A leucine on a loop near the N terminus of a DUF1540 domain-containing protein from Actinomycetes offers an antibody a greasy foothold among charged and polar neighbors. The starting design, an antibody Fv, reaches it with both VH and VL.

The target sequence is: MADMPRILDCSVTSCSYNKDKNCGAAAITVGYSTSCTTFIPLTVKGGLERAKPFVGACQKADCVHNSALECTAAAISVGAGTADCLSFEAR

The starting design is: VH: QVQLLQSGAELVRPGASVTLSCKASGYTFTKSKIHWVKQTPVRGLDWIGAFNPKDDVIASNQKVKGRAILTADKSSSTAYMELRSLTSEDSAVYYCTRLKDDDNPAVWGTGTTVTVSS VL: DVLMTQTPLSLPVSLGGQASISCRSSQSLQDSAGNNYLEWYLQKPGQSPKLLIYKASNRDSGVPDRFSGSGSGTDFTLKISRVETEDLGVYYCFQTLQFPYTFGGGTKLEIK

A model of the two together, with the target as the first chain:
């Protein structure tokens, strides 16, 4: 697998995939609203103990890091509130 | 009590490498990220990068790309920063830190002075 | 990179007086929920930096209420009322919105 963008941390503790400010999903998608669309606030916790999550797709085409709907950043952070991709930077 | 204990002062020659250590205690090492910060009198504080001990993810300042290597040893709860190809510009105090988040107070290491001289 | 511009560089103040330090970012530090990713630190001589304010306006535990942070977006202010000798040192603003994280250039608070 190519060197995909990694997720350094996620402060959205209400997400079922969040454990200790880390993401337990295998991969995430950043939507056109600049938010992690893998976010889900269920009462059950999910995810993989040894996950190394990456950004699998990015729908936010006006981000400087977006190339062919994929992210080119080395790492991102996901912010609190609406699960924002904090690495977004408009062209 | 949460502590970040840093290694002692280093005197090194230009072109050499140095490895700085940051031993964490009082919390579960893999639950928080370690950040590294450089300080000089002229430039003040500069963020170098962050290391996530859970999954080895690194975010780093492009200004130090390839010269600052961030690692950790989970069994000893110790983070490391290797600085390669040192110049006089690398003479500084280097801090490790756990930044504030909703669950964890900020903690700063004691700092390591690196002096690069010929 | 987000540029953090801090003014003034040096701030002489009388004991018991007020100090006001400005920090301006080259882009907004707000997320979609309105959180400001801006911190204020004090570094006293010979010590590690100490967190004073997080999320622009929240005092860290144990920080006296004479310290207050305000502002949003790109313009932020740290105010210190009734300045004491223990407040002397260098103040830094710090943004944690985007990599690379960046500090302001620092403001040295000193007694005139």
């Amino acid at each position: 697998m190519a060197d995909m963008p990694r997720i350094l941390d996620c402060s959205v503790t209400s997400c079922s995939y969040n454990k200790d400010k880390n993401c337990g999903a295998a991969a995430i998608t950043v939507g056109y609203s600049t938010s992690c669309t893998t976010f889900i606030p269920l009462t059950v916790k999910g995810g993989l103990e040894r996950a190394k999550p990456f950004v699998g797709a990015c729908q936010k085409a006006d981000c400087v890091h977006n190339s062919a709907l994929e992210c080119t950043a080395a790492a991102i952070s996901v912010g609190a509130g609406t699960a924002d991709c904090l690495s977004f930077e408009a062209r | 009590q949460v502590q970040l204990l840093q290694s002692g002062a280093e005197l090194v020659r230009p072109g050499a490498s140095v490895t700085l250590s940051c031993k964490a205690s009082g919390y579960t090492f893999t639950k928080s990220k370690i950040h590294w910060v450089k300080q000089t009198p002229v430039r003040g504080l500069d963020w170098i990068g962050a290391f996530n001990p859970k999954d080895d993810v690194i975010a780093s300042n492009q200004k130090v790309k390839g010269r600052a290597i961030l690692t950790a040893d989970k069994s000893s709860s110790t983070a490391y920063m290797e600085l390669r190809s040192l110049t006089s510009e690398d003479s500084a105090v280097y801090y490790c830190t756990r930044l504030k988040d909703d669950d964890n107070p900020a903690v700063w290491g004691t700092g390591t002075t690196v002096t690069v001289s010929s | 990179d987000v540029l953090m511009t801090q003014t003034p560089l040096s701030l002489p103040v009388s004991l018991g007086g007020q100090a006001s330090i400005s920090c301006r970012s080259s882009q907004s530090l707000q997320d979609s929920a309105g959180n400001n990713y801006l911190e204020w630190y004090l570094q006293k001589p010979g010590q590690s930096p100490k967190l004073l304010i997080y999320k622009a306006s929240n005092r860290d535990s144990g920080v006296p209420d004479r310290f207050s942070g305000s502002g949003s977006g790109t313009d932020f202010t740290l105010k210190i009322s009734r300045v004491e000798t223990e407040d002397l040192g260098v103040y830094y603003c710090f943004q944690t919105l985007q990599f690379p994280y960046t500090f302001g250039g620092g403001t040295k608070l000193e007694i005139k």

No experimental measurements are involved: all structures and binding effects here are computational predictions. Residues are numbered sequentially along each chain, and those marked VH or VL belong to the binder.

The leucine is target L8. At the outset, VH K33, A50 and V57 and VL F99 pack against it, while VH N52 hydrogen-bonds to its backbone. Nearby, VH D103 forms a salt bridge with target K21, and CDR-L1 meets target T82, D84 and L86. This design is the current lead, and each mutant is built from, and compared with, whichever design holds that place.

The first mutant combines VL Q98->W and VL F99->N in CDR-L3, and computed binding goes down sharply. Q98 hydrogen-bonds to the backbone of target L86 and F88, while F99 covers target L8, A75 and I76. The mutant has no reliable docked structure. Added bulk at one position or lost hydrophobic surface at the other could be responsible.

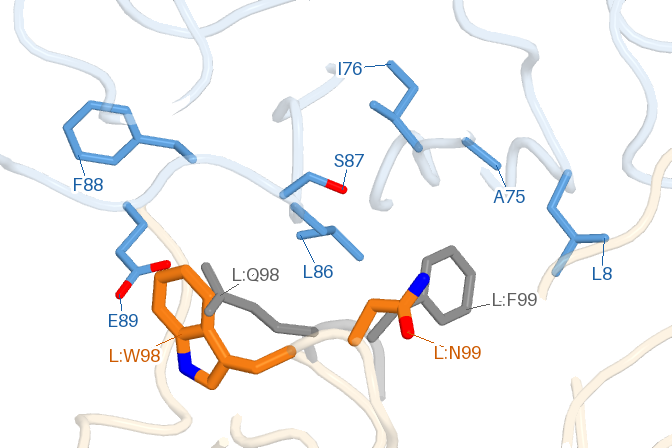
VL Q98->W and F99->N, overlaid on the earlier pose near target L8, A75, I76, L86 and F88, with old side chains in gray, new ones in orange and target residues in blue. Each close-up shows one of several predicted models, with close polar atoms joined by dashes; some don't hold up in repeat predictions, and the text doesn't count them.

VH N52->E, in CDR-H2, is predicted to be severely damaging. The asparagine hydrogen-bonds to target N22 and the backbone of target L8, and with glutamate no convincing complex emerges. Glutamate is longer, charged and unable to donate a hydrogen bond, any of which could upset this polar fit.

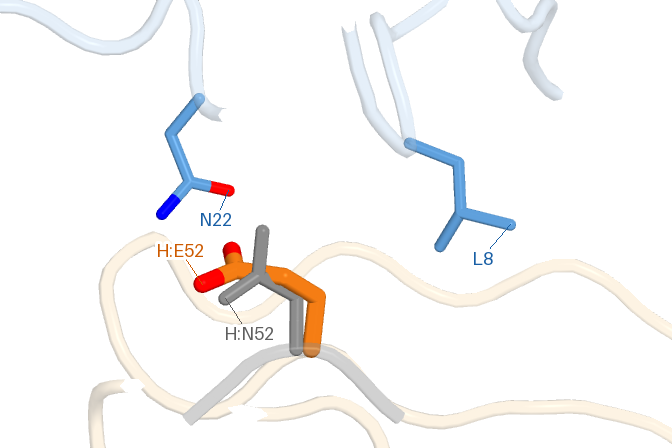
VH N52->E beside target L8 and N22.

With VH K33->N and VL Q98->P, the antibody is predicted to bind more tightly. In CDR-H1, the lysine packs on target L8 and D9 and hydrogen-bonds to target N22 and the K21 backbone. The shorter asparagine keeps the L8 packing and hydrogen-bonds to D9 instead. The proline gives up glutamine's backbone hydrogen bonds and only grazes target L86.

Elsewhere, VH D55 gains a salt bridge to target R6, and VL A33 settles against target T82. The loops may simply seat better, though neither mutation can be credited alone. Both carry forward in the current lead.

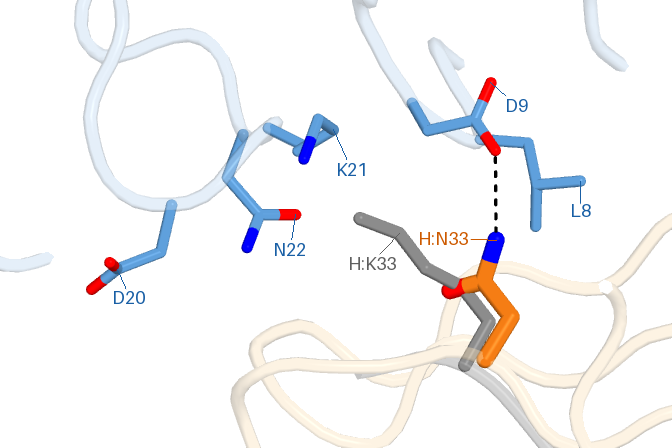
VH K33->N with target L8, D9, K21 and N22.

Pairing VH N52->D with VL A33->M sends computed binding far down. The contacts at stake are N52's hydrogen bonds and the packing of A33, in CDR-L1, on target T82, and the mutant cannot be placed with confidence. Aspartate matches asparagine's size but, like glutamate, lacks its donor group. That suggests a shared cause, although the larger methionine could also be to blame.

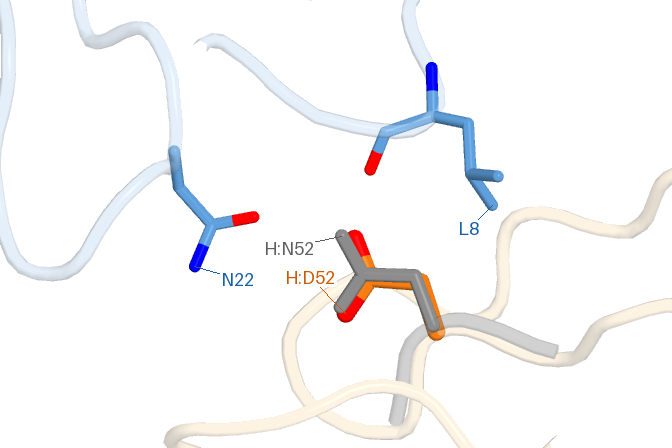
VH N52->D, overlaid on the earlier pose beside target L8 and N22.

The mutant VH V57->I is predicted to bind more weakly. This CDR-H2 valine rests on target R6 and L8. Isoleucine keeps those contacts and adds target I7, and VL D31 now packs on target D84, but the salt bridge from VH D55 to target R6 disappears. The extra carbon may nudge the loop away from a more valuable interaction.

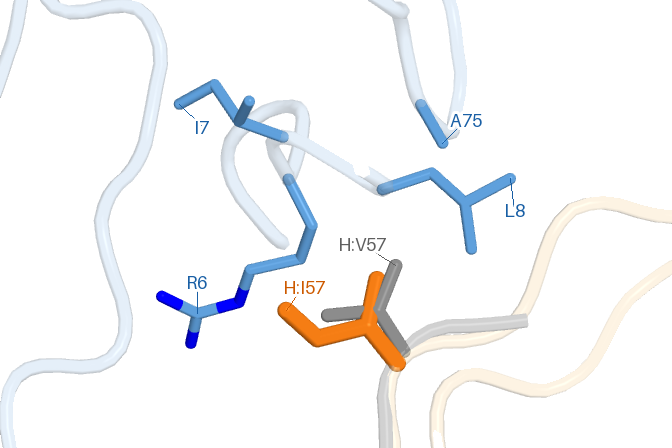
VH V57->I against target R6, I7 and L8.

Next come VL L97->W and VL P98->W, together predicted to be highly damaging. In the current lead, L97 packs on target L86 and P98 brushes it. No dependable pose is found for the mutant, perhaps because adjacent tryptophans need more room than this part of CDR-L3 has.

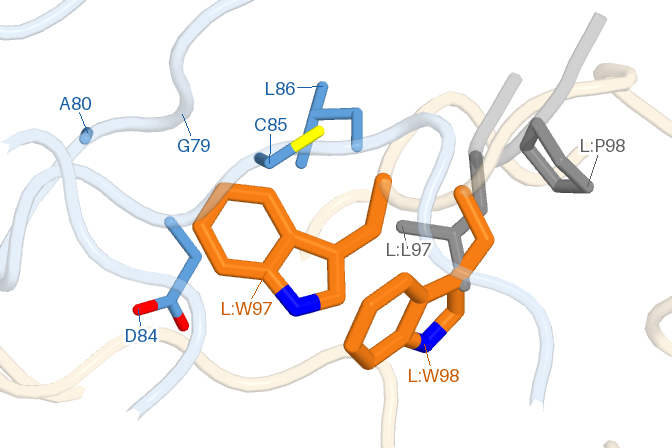
VL L97->W and P98->W near target A80, D84 and L86.

For VH D103->N with VL P98->A, computed binding goes down. Neutralizing the CDR-H3 aspartate removes its salt bridge with target K21, leaving no stable contact there. Alanine, like proline, hardly reaches target L86. VL Y37 gains a hydrogen bond to the target A80 backbone, but VL A33 and L97 lose their packing on target T82 and L86. Either the missing charge pair or a looser CDR-L3 could explain the decline.

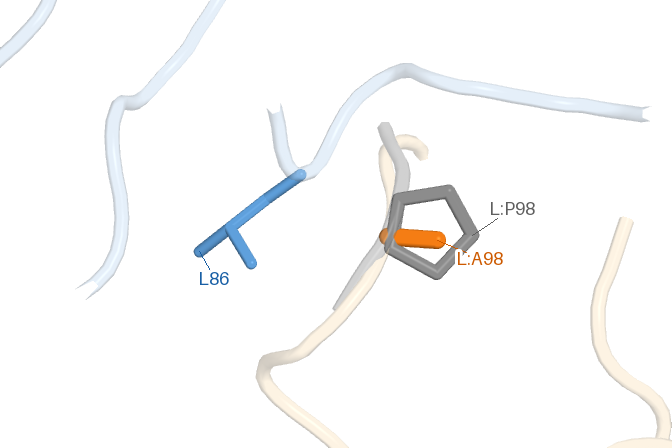
VL P98->A next to target L86.

Changing VL F99->H gives a mutant predicted to bind more weakly. Phenylalanine lies against target L8, A75 and I76, whereas histidine only skims these and target S77 and S87. VH D101 also loses its packing on target K21. A smaller, more polar ring seems a poorer cover for this hydrophobic patch.

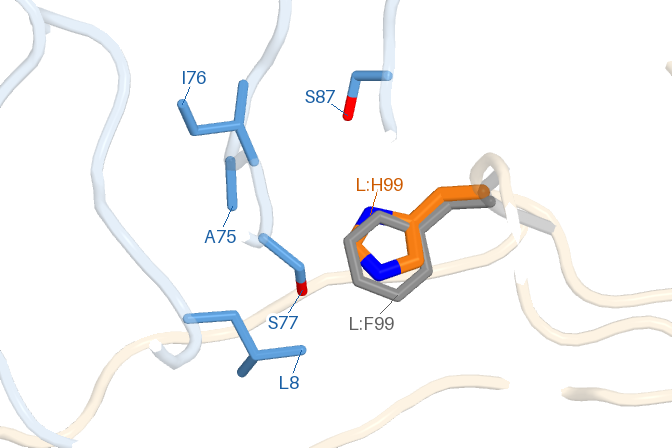
VL F99->H among target L8, A75, I76, S77 and S87.

After VH N33->Y, computed binding drops steeply. Asparagine packs on target L8 and hydrogen-bonds to target D9, while tyrosine yields no credible binding geometry. Since the long, flexible lysine also docks here, the likely problem is the width and rigidity of the ring.

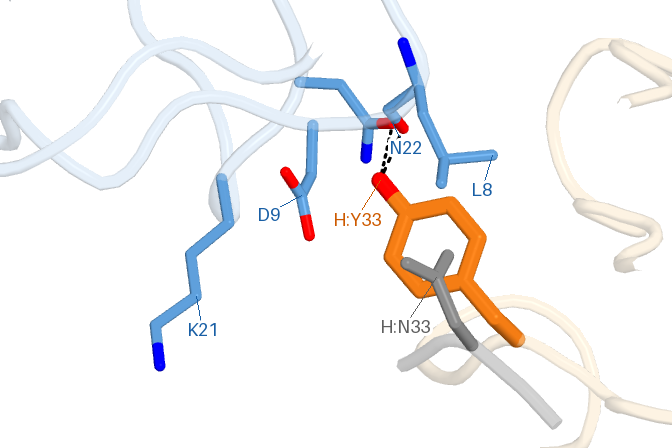
VH N33->Y with target L8, D9, K21 and N22.

VH K31->R, in CDR-H1, is predicted to be tolerated, with binding about unchanged. Both residues pack on target D20 and form a salt bridge with it, so either positive side chain appears to serve. The current lead keeps its lysine.

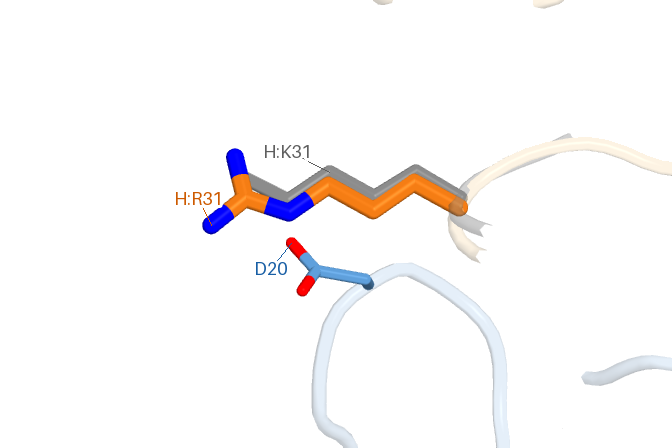
VH K31->R facing target D20.

The combination of VL S32->D and VL P98->L is predicted to bind much more weakly. S32, in CDR-L1, hydrogen-bonds to target T82 and D84, and P98 sits lightly by target L86. The mutant's placement is too uncertain to read new contacts. Aspartate would add negative charge beside target D84, which is already close to VL D31. Repulsion is plausible, but the leucine's effect cannot be separated from it.

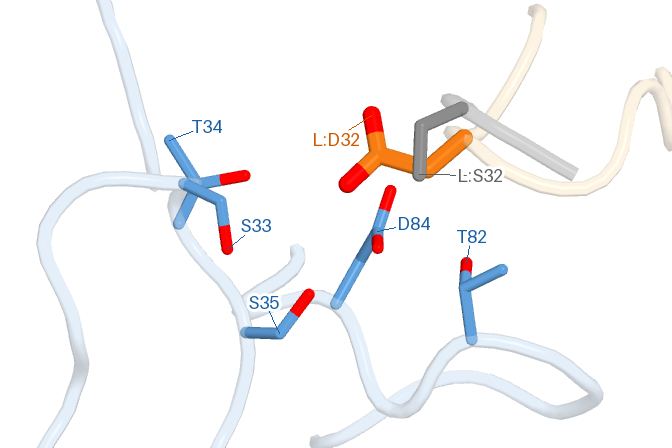
VL S32->D, overlaid on the earlier pose near target T82 and D84.

With VH A59->G in CDR-H2, computed binding goes down. Alanine makes glancing contact with target L8 and A75, and glycine retains only the touch on L8. So small a contact change hardly explains the result; added backbone flexibility may contribute.

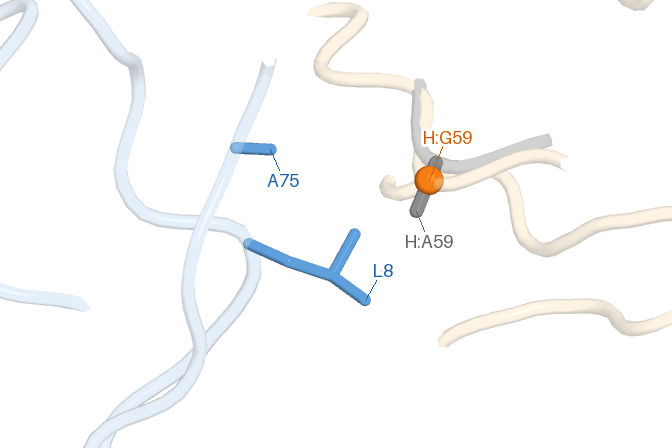
VH A59->G near target L8 and A75.

VH V57->Y is predicted to be very damaging. Valine's packing on target R6 and L8 gives way to a complex that cannot be modelled reliably. Taken with the isoleucine mutant, this suggests there is little spare room here.

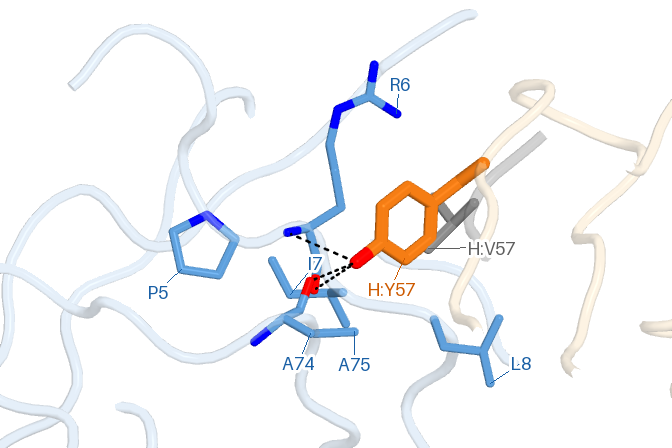
VH V57->Y beside target R6, I7 and L8.

For VH V57->A, computed binding goes up. Alanine still packs on target R6 and L8, while VH D56 gains a salt bridge with target K52 and VL F99 extends its contact to target S77. A smaller side chain probably lets CDR-H2 sit closer, which fits the decline from alanine through valine and isoleucine to tyrosine. This mutant becomes the current lead.

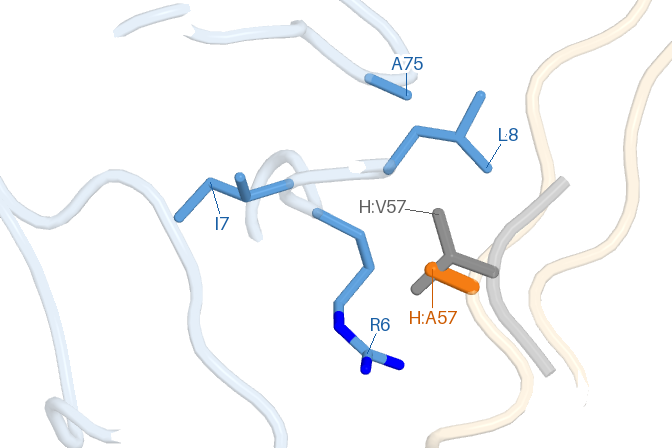
VH V57->A against target R6 and L8.

The mutant VL F99->V is predicted to bind more weakly. The ring's packing on target L8, A75, I76 and S77 is replaced by a faint touch on target S87. VH N33 gains a hydrogen bond to the target L8 backbone, but VH A57 loses its packing on that residue. Valine is hydrophobic, yet apparently too short to span the patch.

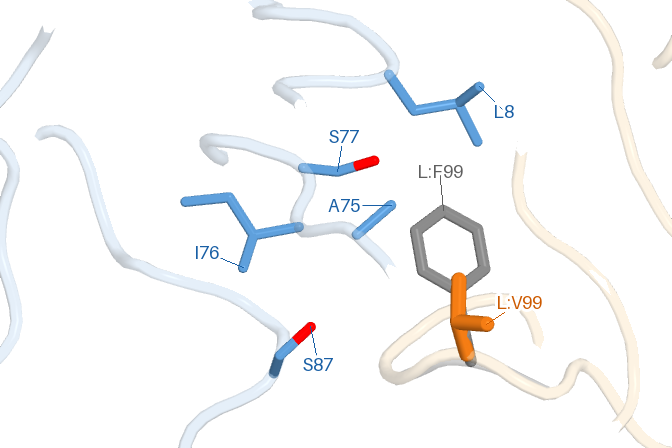
VL F99->V with target L8, A75, I76, S77 and S87.

The best design overall carries VH K33->N, VH V57->A and VL Q98->P. It has a confidently modelled interface and is predicted to bind more tightly than the starting design.

Its sequence is: VH: QVQLLQSGAELVRPGASVTLSCKASGYTFTKSNIHWVKQTPVRGLDWIGAFNPKDDAIASNQKVKGRAILTADKSSSTAYMELRSLTSEDSAVYYCTRLKDDDNPAVWGTGTTVTVSS VL: DVLMTQTPLSLPVSLGGQASISCRSSQSLQDSAGNNYLEWYLQKPGQSPKLLIYKASNRDSGVPDRFSGSGSGTDFTLKISRVETEDLGVYYCFQTLPFPYTFGGGTKLEIK

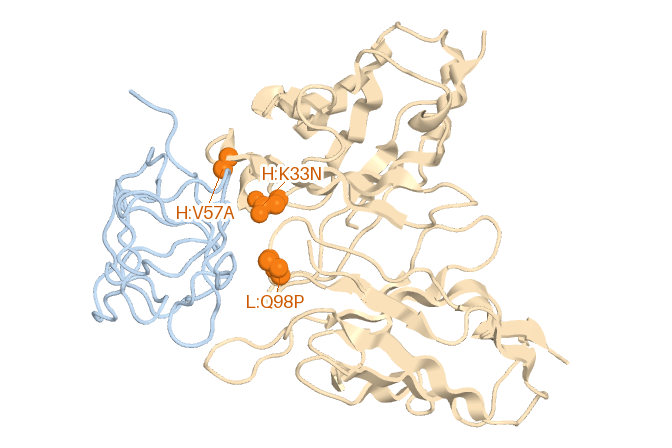
The final complex, with the target in pale blue, the binder in pale orange and side chains that differ from the start as orange spheres.

The predictions favor a close fit around target L8: a large hydrophobic ring at VL F99, small alanines at VH A57 and A59, and compact amides at VH N33 and N52 to hydrogen-bond with target D9, N22 and the L8 backbone. The support for N33, as for proline at VL 98, comes from a paired mutation.

Around that core, the favored design matches charges. VH D55, D56 and D103 meet target R6, K52 and K21, VH K54 meets target E49, and either lysine or arginine at VH 31 suits target D20. On the other side, VL S32 hydrogen-bonds to target T82 and D84, while VL Y37 and L97 pack on target L86.

The models argue against tyrosine at VH 33, anything larger than valine at VH 57, an acid at VH 52, glycine at VH 59, and smaller or more polar replacements for VL F99. With less certainty, because these mutations come in pairs, they also disfavor bulky additions at VL 97 and 98, losing the charge of VH D103, and more negative charge beside target D84.